# A nanobody against a Halomicrobium RelE/ParE family toxin

The target was a RelE/ParE family toxin from a type II toxin-antitoxin system of Halomicrobium. Its site consisted of helices and a neighboring strand, with hydrophobic side chains set among charged, mostly acidic ones.

Target sequence: MGEIEAVENVEEWVLRDLKSSSFSDEEREDAVEGIEKVEKDLVTWGRPILKVLTIVEHTGDKTVYRYRDDPLRLFFIRKGETMYCIGVGKRKTTYDRDLDQFSDRADNHPP

Starting nanobody (VHH) sequence: QVQLQESGGGLVQAGGSLRLSCAASGNTDSILYMGWYRQAPGKEREFVAAIIGDDLTFYADSVKGRFTISRDNAKNTVYLQMNSLKPEDTAVYYCASTFRRYWGQGTQVTVSS

This is the structural model for those sequences.
């Protein structure tokens, strides 16, 4: 048994991200597959969180984690034994601030 | 819990067409993503097509231009229209919802040459 018992998704936010024209069809499917891989790693195989994800921000009382699968980034927050996918982005140029967006989502995640 | 049931599979000649259906039941109020996947014998399950809401569809390169995914939200049903079928399209076709969380039992499509 690992630290995480379930992975859930804020489906509305994730799907809104995937509608962006910046994603190719292959990248959209890669993102969907990536969510499944994180769930398998954390829940099915019980891997430690920091072997699978990287902490990228602390906001309010939440920690934002990132899964990398270049060029994709998946973002998560932890609530107890549940990890929530709160968005998907791509590797950013110098002027992009996906982290700010996902920090705002973390602050606004419903209880 | 979402339950998915595929239908519409069968045997068809190369060049022919089939229409698959995937009916969703259970807690369907928040289903935004529906996808089709397939698995041929001895191969890994692969992506075919997906629809997000009513307005975004996307496809594997191998089926673009031949397959069309569509959705009837009033019936909680997703369709896969498969045209110009080839023997390499032979597989068990599965629908999935909530990304890849819920799966149907699959429906066999066999395309004879």
């Amino acid at each position: 048994m690992g630290e995480i018992e379930a992975v859930e998704n804020v489906e509305e936010w994730v799907l809104r991200d995937l509608k962006s024209s910046s994603f190719s069809d292959e990248e959209r499917e890669d993102a969907v597959e990536g969510i499944e891989k994180v769930e398998k790693d954390l829940v099915t195989w019980g891997r430690p969180i920091l072997k699978v994800l990287t902490i990228v921000e602390h906001t309010g009382d939440k920690t934002v984690y990132r899964y990398r699968d270049d060029p994709l980034r998946l973002f998560f927050i932890r609530k107890g034994e549940t990890m929530y996918c709160i968005g998907v982005g791509k590797r950013k140029t110098t002027y992009d601030r996906d982290l700010d967006q996902f920090s705002d989502r973390a602050d606004n995640h419903p209880p | 819990q979402v339950q998915l049931q595929e239908s519409g599979g069968g045997l068809v000649q190369a060049g022919g067409s089939l229409r698959l259906s995937c009916a969703a039941s259970g807690n369907t109020d928040s289903i935004l993503y529906m996808g089709w996947y397939r698995q041929a014998p001895g191969k890994e399950r692969e992506f075919v097509a997906a629809i997000i809401g009513d307005d975004l569809t996307f496809y594997a390169d191998s089926v673009k231009g031949r397959f069309t995914i569509s959705r009837d939200n009033a019936k909680n049903t997703v369709y896969l229209q498969m045209n110009s079928l080839k023997p390499e399209d032979t597989a068990v076709y599965y629908c999935a919802s909530t990304f890849r969380r819920y799966w149907g039992q699959g429906t066999q499509v066999t395309v004879s040459s």

Residues were numbered sequentially along each chain, without an antibody numbering scheme. All structures and binding outcomes here were computed, not measured. Each step introduced mutations into the parent, meaning the best design up to that point.

## The CDR loops across the site

Step 1 combined L32V in CDR1 with R101T in CDR3, and binding was expected to decrease sharply relative to the parent. L32 had rested against target E11, while R101 had formed salt bridges with target E8 and E39 and a hydrogen bond to the backbone of target V7. The variant could not be placed reliably. Threonine's lack of reach and charge was a plausible cause, although L32V may have contributed.

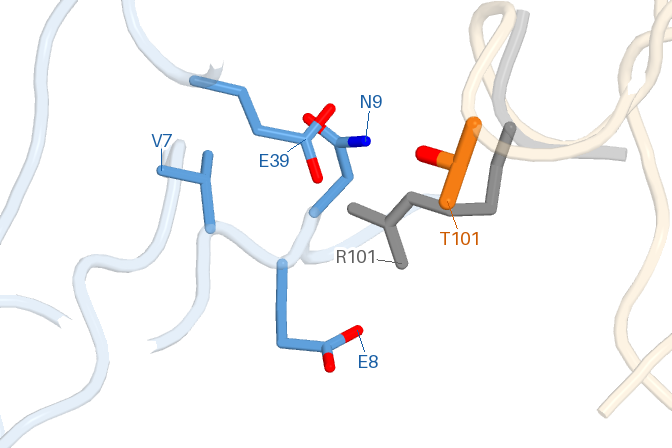
R101T beside target V7, E8, N9 and E39, with the old side chain in gray, the new one in orange and target residues in blue. Dashes in these pictures mark polar contacts in a single prediction; the description keeps to bonds found in a majority of the models.

In step 2, F58Y in CDR2 and F99Y in CDR3 greatly reduced predicted binding. F58 had lain against target D25, R28 and E29, and F99 had nestled among target N9, E11, V14, V32 and I35. No dependable binding mode emerged. A hydroxyl might have been costly to bury in the largely nonpolar surroundings of position 99, but the mutations were not separated.

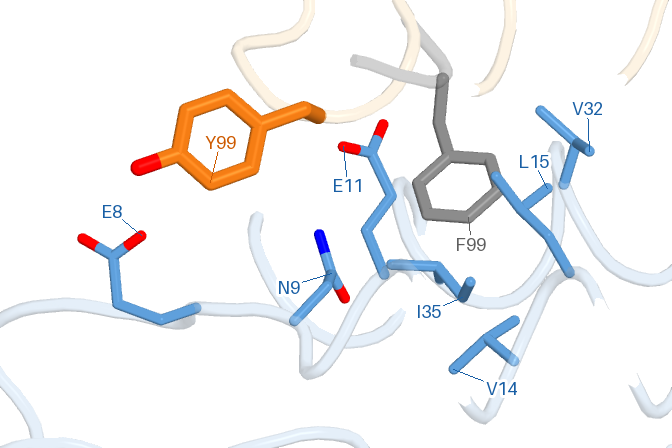
F99Y, laid onto the parent's pose, among target N9, E11, V14, V32 and I35.

The step 3 variant, with I52L, L56E and Y59F in CDR2 plus R101N, showed much weaker modelled binding. In the parent, I52 had touched target L15, L56 had leaned on target K19 and R28, and Y59 had made a backbone hydrogen bond to target D25. The new contacts were uncertain. Charging a packing position and removing the R101 salt bridges were both possible liabilities.

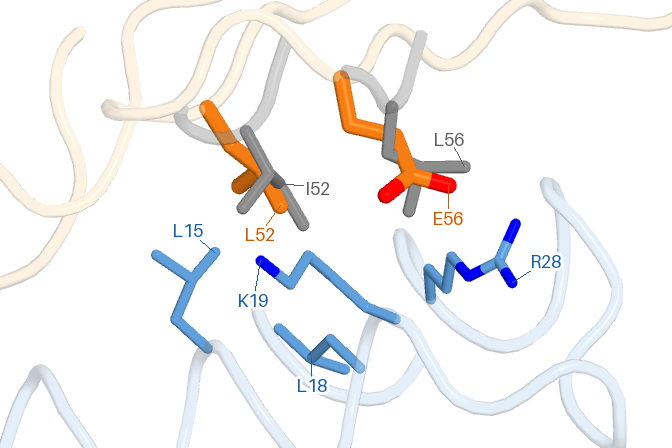
L56E and I52L near target L15, L18, K19 and R28.

Step 4 placed I52S, D55S, Y59D and R100Q in the parent, shifting predicted binding very unfavorably. D55 had paired with target K19, and R100 in CDR3 had bridged to target E29 and E36 while lying along V32 and E33. With these side chains replaced, less hydrophobic bulk at position 52 and no trustworthy complex, the loss could not be traced to one mutation.

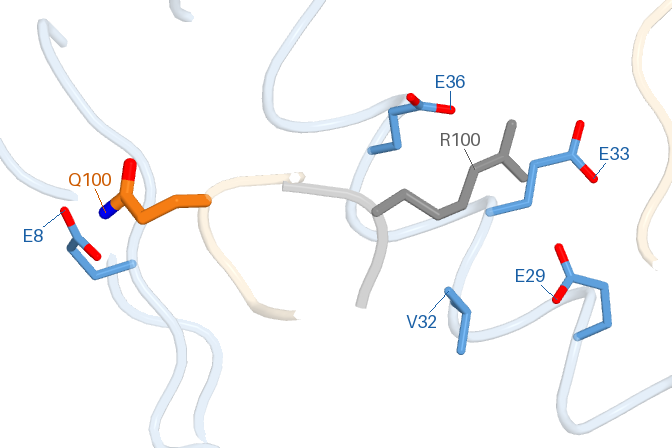
R100Q, superimposed on the parent's pose, with target E29, V32, E33 and E36.

## Aromatic residues on the helical face

Against the parent, Y33F and F58G in step 5 were predicted to leave a far poorer binder. Y33 in CDR1 had contacted target V32, and the F58 ring had covered target D25, R28 and E29. The variant found no convincing position on the toxin. Glycine removed that ring entirely, a likely penalty, though the missing Y33 hydroxyl could also have mattered.

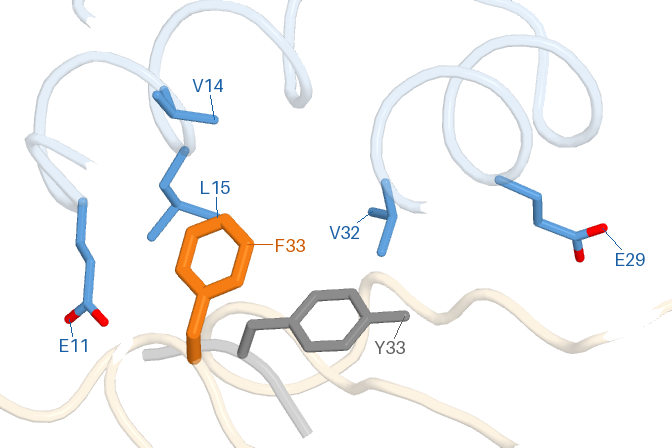
Y33F with target E11, V14, L15, E29 and V32.

With F58W in step 6, the nanobody's modelled hold on the target tightened. Tryptophan kept the contacts with target D25 and R28 and added a hydrogen bond to target E29. Elsewhere, binder L32 gained a backbone hydrogen bond to target E11. The indole probably suited this surface because it offered a broad face to the stems of charged side chains, along with an NH donor. This variant became the parent.

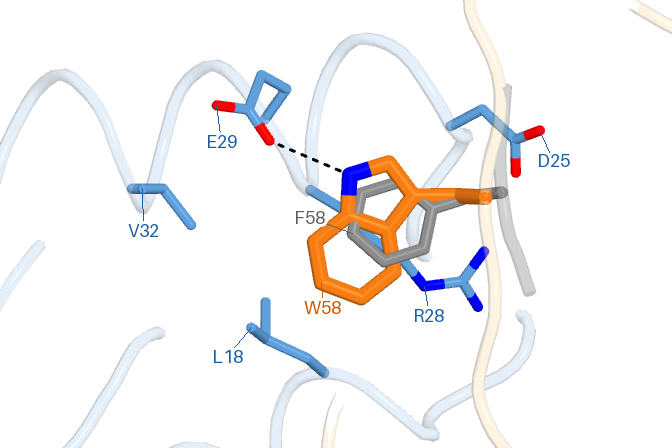
F58W beside target D25, R28 and E29.

Once F99L was introduced in step 7, binding was expected to decrease. Leucine still met target N9, E11, V14 and V32 and picked up L15, but it no longer reached I35. Binder L32 also gained contact with target L15 while losing its backbone hydrogen bond to E11. In this background, the smaller side chain seemed to fill the hydrophobic patch less fully, and F99 was retained.

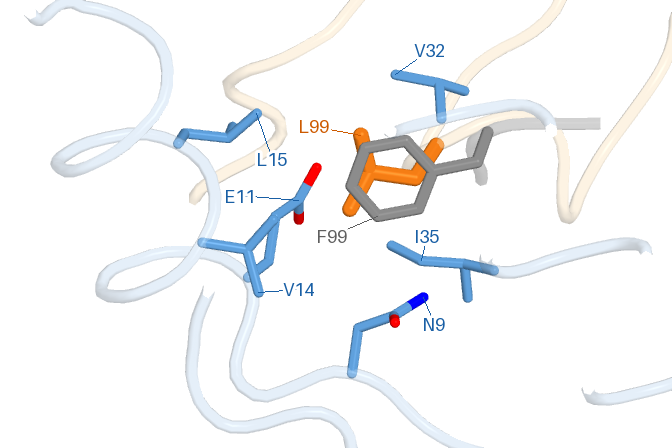
F99L among target N9, E11, V14, L15, V32 and I35.

In step 8, I52Q, L56D, Y59H and F99I together cut predicted binding severely. The parent's I52 had touched target L15, its L56 had covered target L15, L18 and K19, and its Y59 had bonded through the backbone to target D25. No reliable arrangement was found for the variant. Polar groups facing the target's leucines, or branched isoleucine in the space F99 had occupied, might each have fitted poorly.

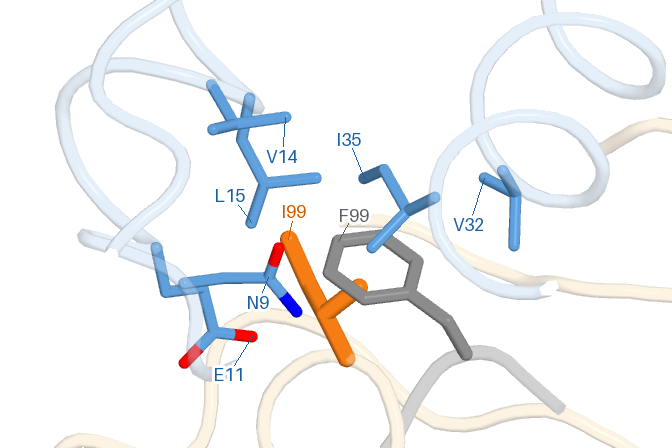
F99I with target N9, E11, V14, L15, V32 and I35.

## CDR3 and the acidic rim

The T98D and R101I variant of step 9 showed reduced computed binding. T98 had only grazed target E11. Aspartate there hydrogen-bonded to target N9 but brought a negative charge close to E11. I101 still touched target E39, without the arginine's salt bridges to target E8 and E39 or its bond to the V7 backbone. Binder L32, Y33 and L56 also lost contacts. Both mutations made CDR3 less positive beside the acidic strand, which probably worked against it.

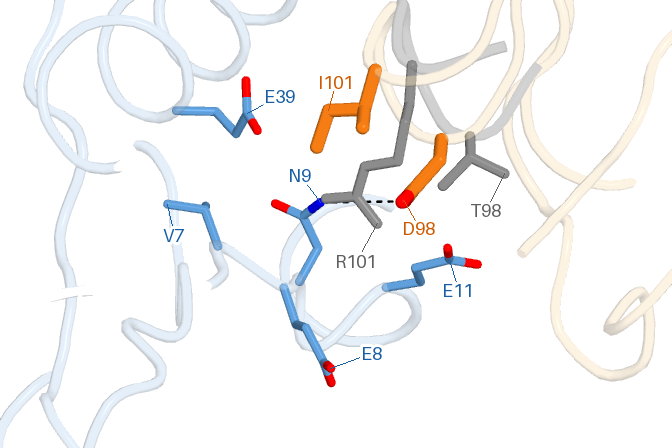
R101I and T98D near target V7, E8, N9, E11 and E39.

F99R and R101V, placed in the parent in step 10, moved predicted binding far in the unfavorable direction. The nanobody changed position. R99 left the hydrophobic patch for a salt bridge with target E29, V101 touched target E36 instead of holding the strand, and framework F47 lost contact with target E29. The new ion pair apparently could not replace the original CDR3 anchoring.

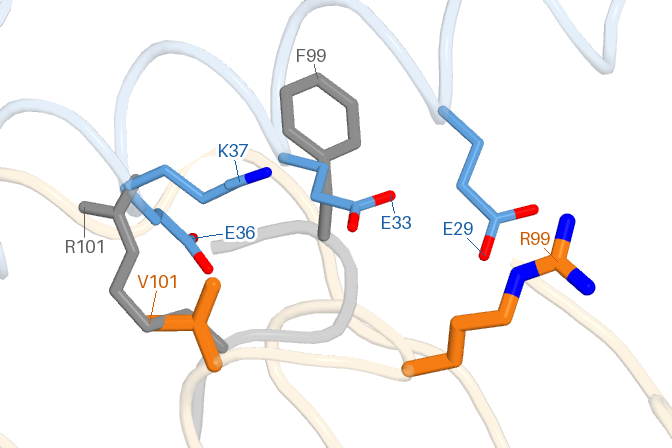
F99R and R101V, with the parent laid onto the variant's pose, near target E29, E33, E36 and K37.

R100L in step 11 was predicted to leave binding about unchanged, so the parent stayed. Leucine gave up the salt bridges to target E29, E33 and E36 but preserved packing against V32, E33 and E36. Framework R45 gained a salt bridge to target E36. This suggested that the arginine's aliphatic stem had supplied much of its value, with R45 perhaps making up for the charge.

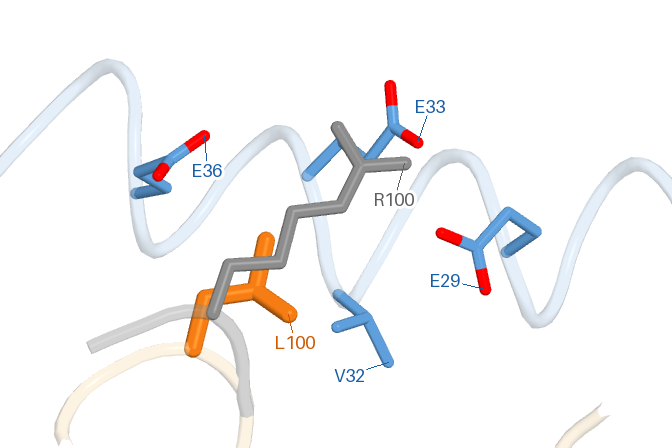
R100L against target E29, V32, E33 and E36.

With I52M, W58Y, Y59R and R100N in step 12, the modelled hold was essentially unchanged, and none was carried forward. M52 reached target L18 as well as L15. Y58 retained ring packing and a hydrogen bond to target E29, while N100 touched target V32 and hydrogen-bonded to E36, which binder R45 again bridged. R59 made no stable contact, and framework K64 lost its salt bridge to target D25. Gains and losses may have cancelled. The tolerance of Y58 here also cast suspicion on F99Y in step 2.

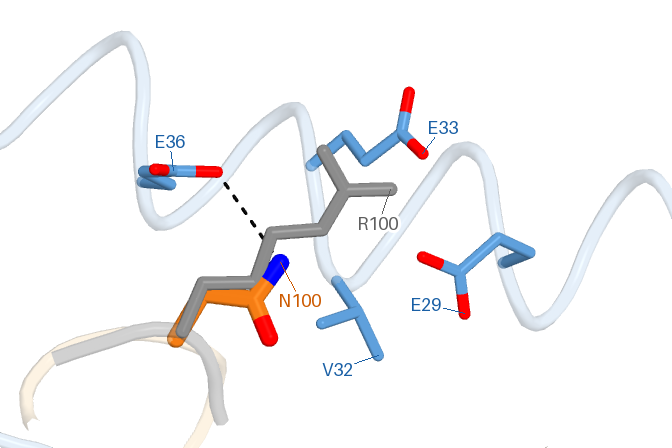
R100N beside target E29, V32, E33 and E36.

## CDR2 and CDR3 around the hydrophobic patch

With L56F and T98H in step 13, binding was expected to increase relative to the parent. L56 had contacted target L15, L18 and K19, whereas F56 lay against target K19 and R28, whose long, positive side chains can suit an aromatic face. H98 made fuller contact with target E11 than threonine had. Binder L32 and Y33 gained contact with target L15, and binder I52 with target K19, although the L32 and W58 hydrogen bonds disappeared. Better packing overall may have outweighed those bonds. Both mutations entered the parent, their separate contributions unknown.

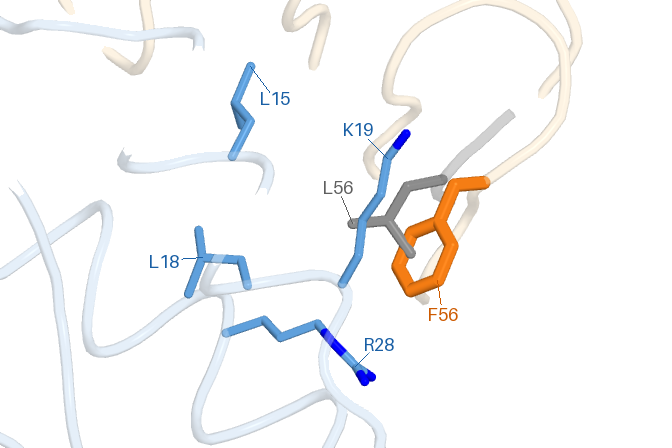
L56F with target L15, L18, K19 and R28.

In step 14, F56L and H98G lowered predicted binding. Leucine kept contact with target K19 but lost R28, and glycine only brushed target E11. Losing the contacts gained at these positions in step 13 supported their value, without showing which mattered more.

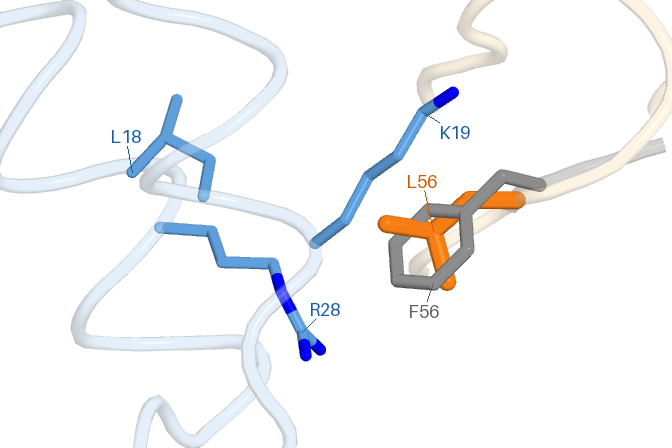
F56L beside target L18, K19 and R28.

The W58H variant of step 15 showed drastically reduced binding in the prediction. W58 had been resting on target D25 and R28, and with histidine the nanobody could not be docked with any certainty. As the only mutation, it marked position 58 as sensitive. The smaller, more polar ring presumably provided too little packing surface.

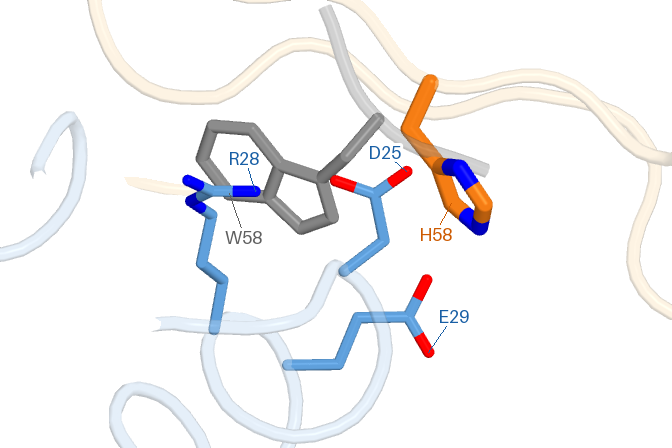
W58H near target D25, R28 and E29.

Step 16 put Y59F, F99L, R100L and R101K into the parent and shifted predicted binding favorably. F59 lost the backbone hydrogen bond to target D25 and scarcely met it. L99 contacted target N9, V14, L15 and V32 but not E11 or I35, and L100 kept the arginine's packing without its salt bridges. K101 preserved the links to target V7 and E39, though not E8. The contacts did not explain the gain, especially as F99L alone had been unfavorable and R100L neutral in an earlier parent. All four mutations were kept.

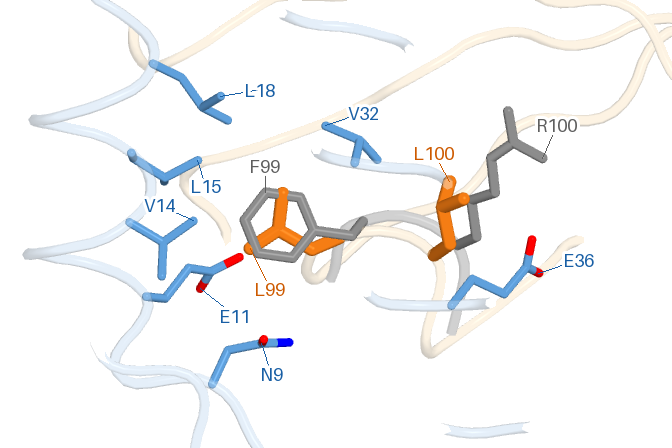
F99L and R100L among target N9, V14, L15, V32 and E36.

## The interface as a whole

The best design came from step 16 and carried L56F, F58W, Y59F, T98H, F99L, R100L and R101K. It was predicted to bind far better than the starting nanobody, with a confidently modelled interface.

Final sequence: QVQLQESGGGLVQAGGSLRLSCAASGNTDSILYMGWYRQAPGKEREFVAAIIGDDFTWFADSVKGRFTISRDNAKNTVYLQMNSLKPEDTAVYYCASHLLKYWGQGTQVTVSS

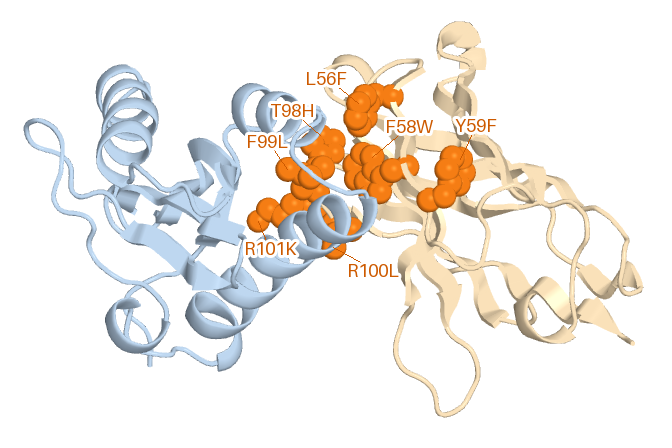
The whole final complex, with the target in pale blue, the binder in pale orange and side chains that differ from the start as orange spheres.

The predictions favored a large aromatic residue at binder position 58, against target D25 and R28. Tryptophan there was the only improvement isolated by a single mutation. Position 99 called for a hydrophobic side chain over target V14, L15 and V32: phenylalanine did better in a direct comparison, while leucine served in the final combination. Every improved design kept a long, positive side chain at 101, reaching target E39 and the V7 backbone. Position 100 could do without its charge when packing along target V32 and E36 remained.

F56 against target K19 and R28 was favored together with H98. Around these positions, binder L32, Y33 and I52 covered target L15. The framework contributed too, with Y37 and F47 on target E29, R45 paired with target E36, and K64 with target D25.

The predictions disfavored histidine at 58 most clearly. Evidence from combined mutations also argued against glycine at 58, acidic residues at 56 or 98, tyrosine, arginine or isoleucine at 99, and uncharged residues at 101. Overall, they favored aromatic and aliphatic packing across the helices, with positive charge placed at the acidic edges of the site.